# Shaping a Minibinder for an FkbM Family Methyltransferase

The starting design was a 63-residue minibinder that lay against an FkbM family methyltransferase from an uncultured Helicobacter species, using mainly one strand and one helix. All structures and binding effects described here were computed, not measured.

Target sequence: MLREYEREGFNPNDGEVIFDCGGAEGDTALFFSALYPNSPIYSFECAKPSYALLRQNLIANHKQAQIKAYEYAIGATTQTLHFDSWHIVPQKSATSIEVECVSIDDFIAKHDITNLGLIKMDIEGGEQDALRGALQSIKRFKPKLMIPIYHLEDDIVEIPRLLHSLNLRMEFSLKWTEIRAWGMDCVLFVRFV

Starting binder: AKVELDQDPDGREIDIRISDFDDEEAEDIFEDLAKMYKLVKRGRPGEIKKILRKYESRVIIRD

Predicted starting complex, target first:
């Protein structure tokens, strides 16, 4: 159930740009497209099998005009990353796979994006780096943020700390939707006031 | 700081909203977030209220 990416007072307005980082097979982007039918949506998924399904699901639902899919990882800096057994490794090896990584700041500049209402991040432990690559855009546009905080043990402290360093007034909400999963599906919602 | 705790009647959903905090209390709030998160993770969500007592807080149990 996608209610985990919805919280009164922390949602974007229809028509604002939405970034879906960690698009998986497209279910979150399609959910946002139904809630915000006038919002351009950018969905980022770096795993090839998931990206292929994402694109197929956009076609099947006739959403290619609203949702633009990119085979990118989102991180601190724009670079080529190397994966080995689903772990990012520092350098190329005989068994590694290359993935293009972009920062949100660089993507926004390259695509001349002039508003941003929401960043959702579900990138399996890459959230702190993705935020570091988005700080200029967050300070500029003050988007709503929806960030799972259970991927790394220190996410719960480091993510609010990082956002606080922007010197902006913020309010936040922690939401669990499946408590019996023992803290799985805990999402941090942020708004700047 | 203002802290609101909102729970559904089945206890499957918990929402903690934090607002109106300043720089002096920010670090304490982040540490208290971590404590509340760990209580939920350990299956002790009812003990979050002990941490909330030091804030201007309210608890909402939805019907």
């Amino acid at each position: 159930m996608l209610r985990e990416y919805e919280r009164e007072g922390f949602n974007p307005n229809d028509g604002e740009v939405i970034f879906d980082c960690g698009g998986a097979e497209g279910d979150t982007a399609l959910f946002f497209s139904a809630l915000y039918p006038n919002s351009p949506i950018y969905s980022f998924e770096c795993a090839k099998p998931s990206y292929a399904l994402l694109r197929q699901n956009l076609i099947a639902n006739h959403k290619q005009a609203q949702i633009k899919a990119y085979e990118y990882a989102i991180g601190a800096t724009t670079q080529t990353l190397h994966f080995d057994s689903w772990h990012i490794v520092p350098q190329k090896s005989a068994t590694s796979i290359e993935v293009e990584c972009v920062s949100i700041d660089d993507f926004i500049a390259k695509h001349d994006i002039t508003n941003l209402g929401l960043i959702k991040m579900d990138i399996e432990g890459g959230e702190q780096d993705a935020l570091r690559g988005a700080l200029q855009s967050i300070k500029r546009f003050k988007p709503k943020l929806m960030i799972p905080i259970y991927h790394l043990e220190d996410d719960i402290v480091e993510i609010p700390r990082l956002l606080h360093s922007l010197n902006l007034r913020m309010e936040f909400s922690l939401k669990w939707t499946e408590i019996r999963a023992w803290g799985m599906d805990c999402v941090l919602f942020v708004r700047f006031v | 700081a203002k802290v609101e705790l909102d729970q559904d009647p089945d206890g499957r959903e918990i929402d903690i909203r934090i607002s109106d905090f300043d720089d002096e209390e920010a670090e304490d709030i982040f540490e208290d977030l971590a404590k509340m998160y760990k209580l939920v993770k350990r299956g002790r969500p009812g003990e979050i209220k002990k941490i909330l007592r030091k804030y201007e807080s309210r608890v909402i149990i939805r019907d």

The binder's second strand paired with a target strand, with Ile14, Ile16 and Ile18 forming backbone hydrogen bonds to the target's Trp176, Leu174 and Phe172. Alongside, its first helix laid Phe30, Leu33, Tyr37 and Val40 over a largely hydrophobic surface. Salt bridges reached target residues including Arg7, Arg161 and Glu171.

## The paired strand and neighboring helix

Trial 1 made the substitution Ile14→Leu, at a strand residue resting against the target's Trp176 and Ile179. It was predicted to improve binding and became the current lead. Leucine kept the same partners, while binder Arg12 gained contact with target Glu178. Moving the side chain's branch away from the backbone may have eased the fit.

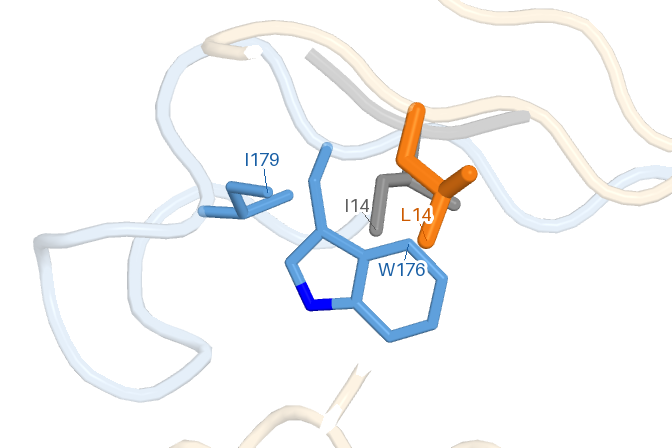
Ile14→Leu beside Trp176 and Ile179, with the old side chain gray, the new one orange and target residues blue. Throughout, dashed lines are the polar contacts of just the one model drawn; the text goes by what most predictions agree on, which may be fewer bonds.

Trial 2 tested Asp23→Ser in the first helix, where aspartate only grazed target His164. The variant scored level with the current lead and was not kept. Serine was equally peripheral, suggesting that neither side chain contributed much.

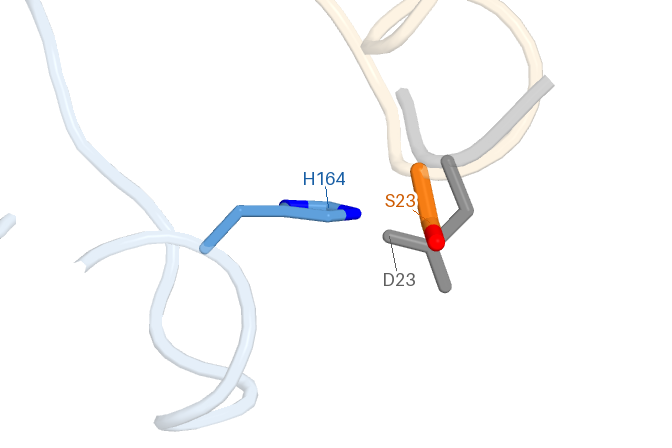
Asp23→Ser near the target's His164.

Trial 3 combined Ile18→Val with Leu33→Met. Ile18 had paired with target Phe172 through its backbone, and Leu33 had touched target Ile156 and Leu174. The pair scored above the current lead, and both were carried forward. Valine preserved the strand pairing, while methionine met Phe172 and Leu174. Its flexible chain may have suited the aromatic ring, although neither substitution was tested alone.

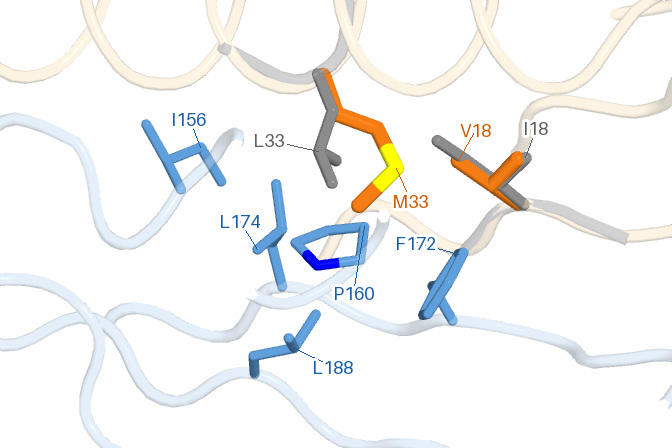
Leu33→Met and Ile18→Val with target Ile156, Phe172 and Leu174.

In trial 4, Leu14→Val accompanied Ala26→Met. The leucine had contacted target Trp176 and Ile179, and the helix alanine had sat against target His164. The combination was predicted to impair binding severely and was discarded. Valine lost Ile179, binder Arg12 lost its backbone hydrogen bond to that residue, and methionine still touched His164. Too little reach at position 14 or too much bulk at 26 could have been responsible.

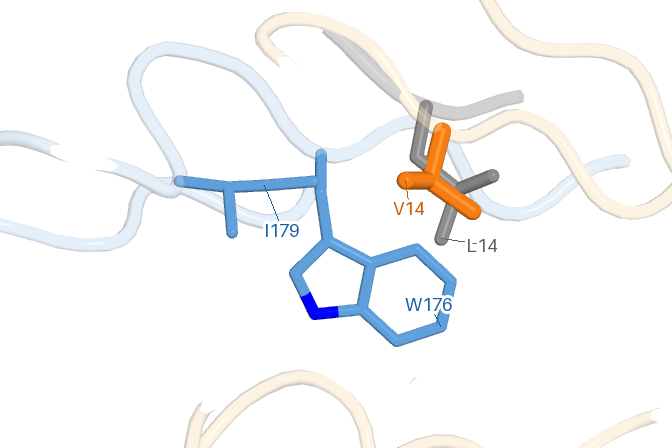
Leu14→Val beside target Trp176 and Ile179.

## The aromatic face of the helix

Trial 5 paired Ala26→His, opposite target His164, with Tyr37→Phe, where tyrosine had nestled among target Ile149, Ile156, Trp176 and Cys186. This design scored far below the current lead. Histidine additionally reached target Met170, and phenylalanine exchanged Ile156 for Tyr150. Binder Glu27 and Phe30 both lost contact with target Arg161, suggesting that one or both substitutions had unsettled the helix's fit.

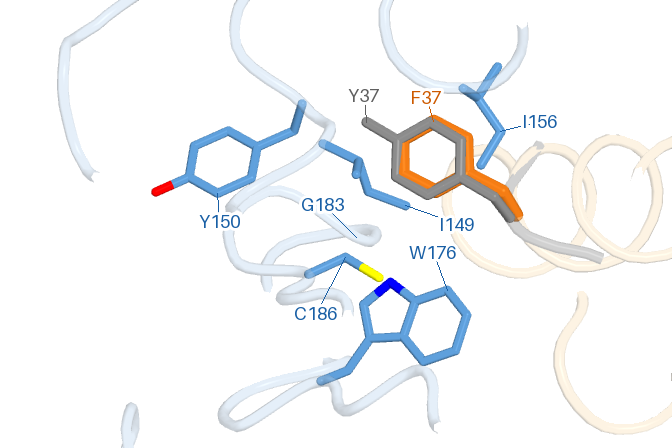
Tyr37→Phe among target Ile149, Tyr150, Ile156, Trp176 and Cys186.

Trial 6 changed only that tyrosine, placing Tyr37→Asn in the same hydrophobic surroundings. The substitution was predicted to destabilize the complex and was dropped. Asparagine formed a hydrogen bond to target Trp176 but no longer reached Ile149 or Cys186. The polar contact apparently could not replace the ring's broad packing.

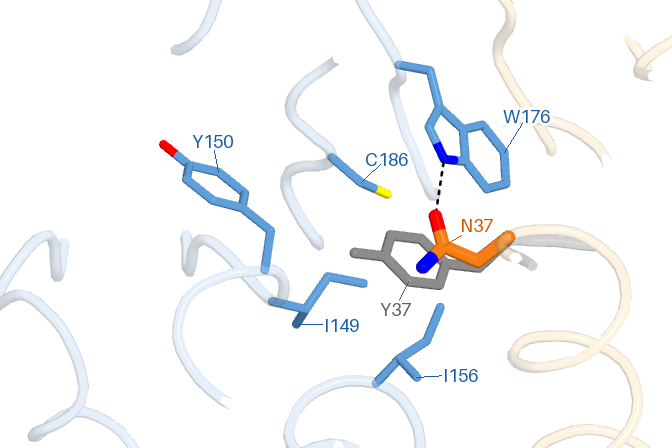
Tyr37→Asn with target Ile149, Ile156, Trp176 and Cys186.

Trial 7 introduced Asp15→Glu and Phe30→Ile. On the strand, aspartate had formed a salt bridge with target Arg7 and touched Lys175, while the helix phenylalanine had covered target Pro160, Arg161, His164 and Phe172. Predicted binding was essentially unchanged, so the current lead stood. Glutamate preserved the charge and contacts. Isoleucine gave up His164 and Phe172 but gained Val157, perhaps an even trade.

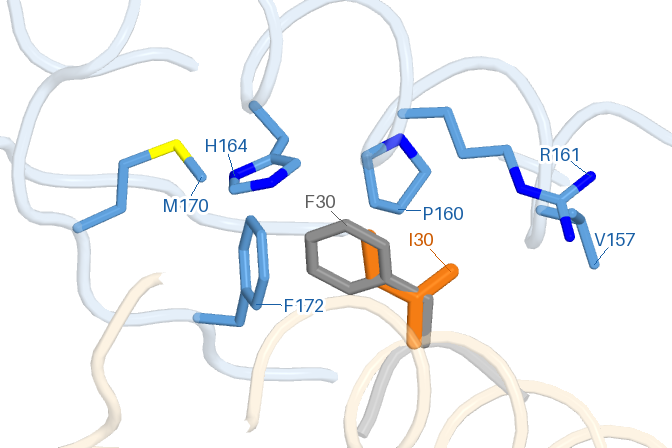
Phe30→Ile facing target Val157, Pro160, Arg161, His164 and Phe172.

## The strand and its flanking loops

Trial 8 placed Phe21→Val in the loop after the strand, where the ring had leaned on target Met170 and Phe172. It scored about the same as the current lead and was not adopted. Valine retained only Phe172, but binder Asp22 gained a salt bridge with target Arg169, which may have compensated.

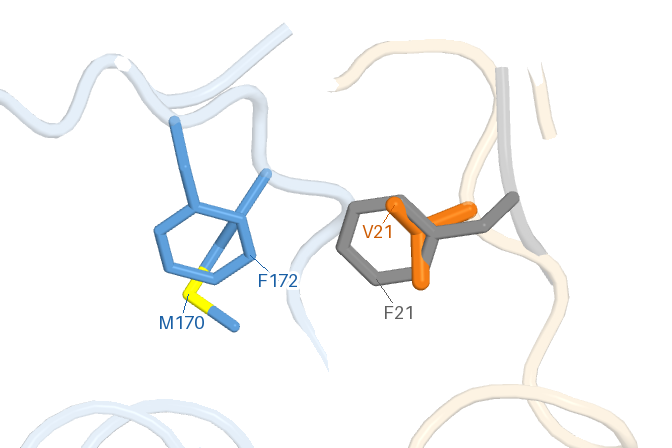
Phe21→Val beside target Met170 and Phe172.

Trial 9 reversed two charges with Arg12→Asp and Arg17→Glu. Loop residue Arg12 had touched target Glu178 and Arg180 and hydrogen-bonded to Ile179's backbone. Strand residue Arg17 had touched target Phe10 and formed a salt bridge with Glu171, close to Arg191. Together the reversals were predicted to impair binding, and neither was kept. Asp12 formed a salt bridge with Arg180, and Glu17 did so with Arg7 and Arg191, but Glu17 now lay near the negative Glu171. On this mixed surface, the new repulsion may have outweighed the gains.

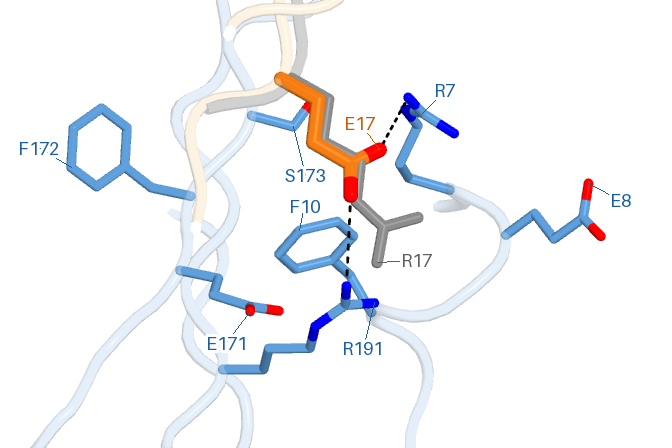
Arg17→Glu among target Arg7, Phe10, Glu171 and Arg191.

With Phe21→Leu, trial 10 revisited the ring lying on target Met170 and Phe172. The variant scored below the current lead. Leucine merely brushed those residues and His164, so lost packing was a plausible cause. Because the smaller valine had been tolerated, size alone could not explain the result.

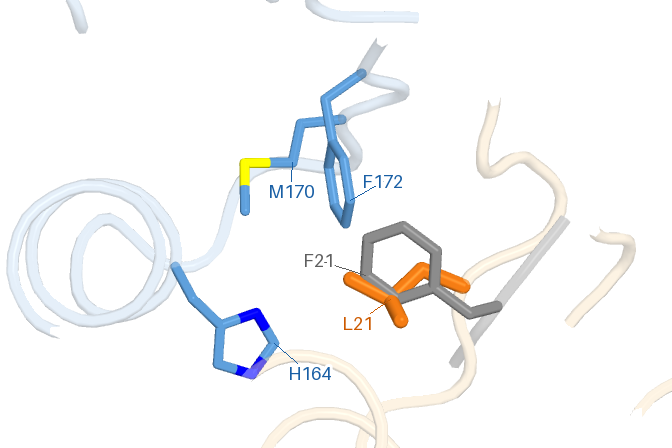
Phe21→Leu near target His164, Met170 and Phe172.

## Around the target's His164

Trial 11 joined Glu13→Met, at a loop residue touching target Thr177, with Phe30→Tyr, at the ring spanning target Pro160, Arg161, His164 and Phe172. Predicted stability hardly moved, and neither was retained. Both new residues kept the old contacts. Tyrosine added a hydrogen bond to His164, possibly offset by binder Ala26 losing touch with that histidine.

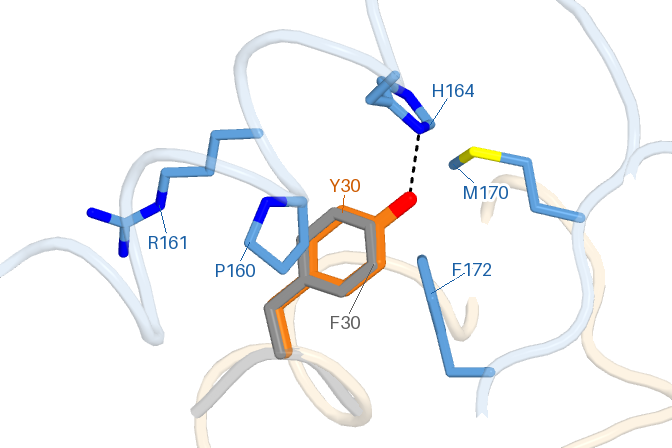
Phe30→Tyr with target Pro160, Arg161, His164 and Phe172.

Trial 12 enlarged two helix residues through Ala26→Leu and Val40→Phe. Alanine had met target His164, and valine had met target Trp176 and Ile179. The pair was predicted to destabilize the complex greatly and was rejected. Leucine touched target Pro160, His164 and Phe172, but phenylalanine found no lasting contact. The binder shifted and its Arg12 lost the backbone bond to Ile179, suggesting that the original pose could not accommodate the added bulk.

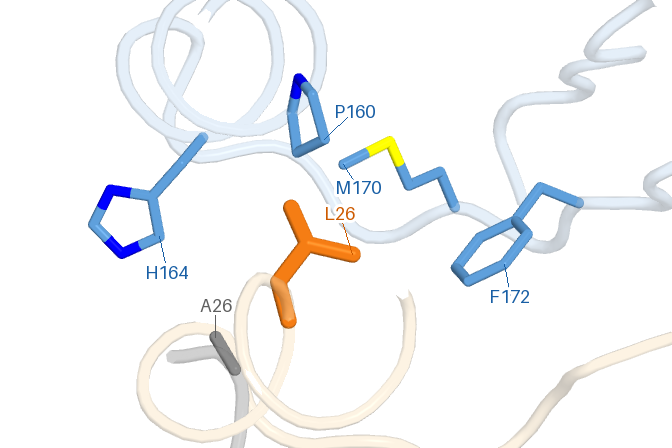
Ala26→Leu beside target Pro160, His164, Met170 and Phe172.

Trial 13 examined Ala26→Met alone, again replacing the methyl group against target His164. It scored far below the current lead. Methionine kept that contact, but binder Ile16 traded target Trp176 for Leu174, and binder Arg12 left target Arg180. A long side chain here probably disturbed the wider interface. This substitution could have accounted for trial 4, leaving the effect of Val14 unresolved.

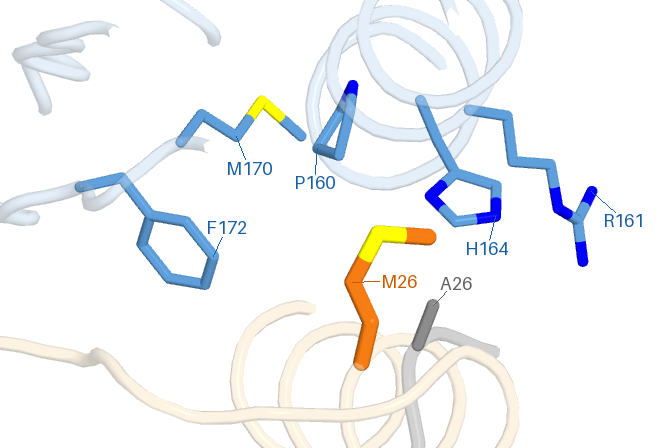
Ala26→Met with target Pro160, Arg161, His164 and Met170.

## Around the target's Trp176 and Ile179

Trial 14 made Glu13→Leu, where the loop glutamate had rested on target Thr177. Predicted binding stayed about the same, and the current lead remained. Leucine contacted target Trp176 instead, while binder Arg12 lost its hold on target Glu178 and Ile179. These changes may have canceled out.

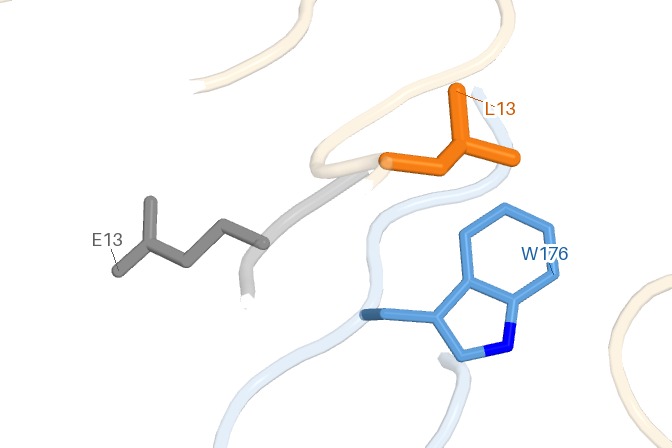
Glu13→Leu beside target Trp176, with the old binder laid onto the new pose.

Trial 15 introduced Pro45→Trp in the second helix, where proline had scarcely reached target Ile179. The design scored on a par with the current lead and was set aside. Tryptophan settled against Ile179 as binder Val40 lost it, apparently replacing one contact with another.

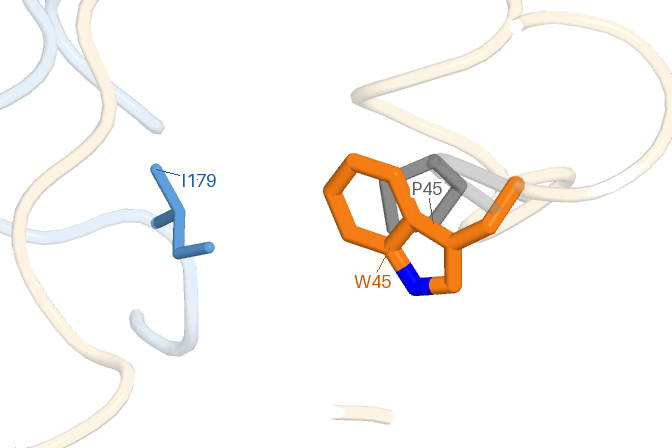
Pro45→Trp near target Ile179, with the old binder superimposed on the new pose.

Trial 16 altered the strand with Leu14→Gln and Arg17→Phe. Leucine had lain against target Trp176 and Ile179, while arginine had touched target Phe10 and paired with Glu171. The substitutions were predicted to impair binding sharply and were not kept. Glutamine retained backbone pairing without the packing, and binder Arg12 lost its bond to Ile179. Phenylalanine touched Phe10, Glu171 and Arg191 but could form no salt bridge. Either substitution might have driven the decline.

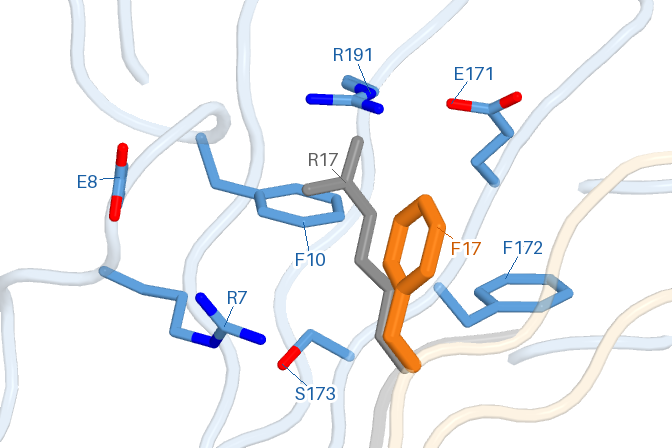
Arg17→Phe among target Phe10, Glu171 and Arg191.

## The interface as a whole

The best design came from trial 3 and carried Ile14→Leu, Ile18→Val and Leu33→Met. It scored far above the starting design, and its interface was predicted with confidence.

Final binder: AKVELDQDPDGRELDIRVSDFDDEEAEDIFEDMAKMYKLVKRGRPGEIKKILRKYESRVIIRD

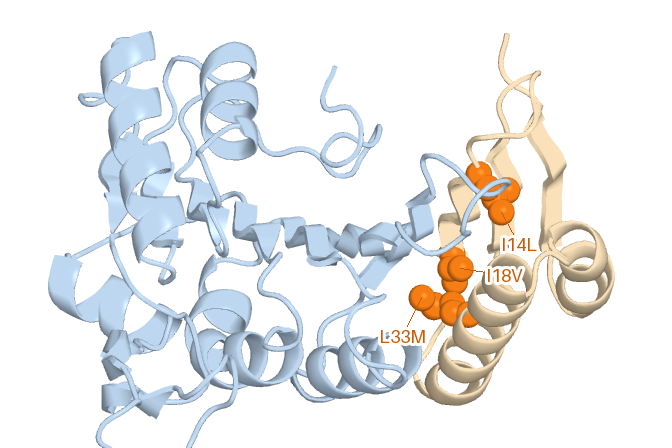
The final complex, with the target pale blue, the binder pale orange and side chains that differ from the start as orange spheres.

The predictions favored a binder strand paired through positions 14, 16 and 18, with leucine at 14 against target Trp176 and Ile179. The best design also held an acidic residue at 15 for target Arg7 and arginine at 17 for target Glu171. On the helix, they favored alanine at 26, a sizable hydrophobic or aromatic residue at 30, methionine at 33 (tested together with Val18), and tyrosine at 37, with valine retained at 40.

They argued against enlarging position 26, since every design that did so fell far behind, and against a short polar residue at 37 or leucine at 21. Reversing the charges at 12 and 17 together was also unfavorable, as was pairing Gln14 with Phe17. Binder positions 13, 23 and 45 tolerated the substitutions tried but offered no predicted gain.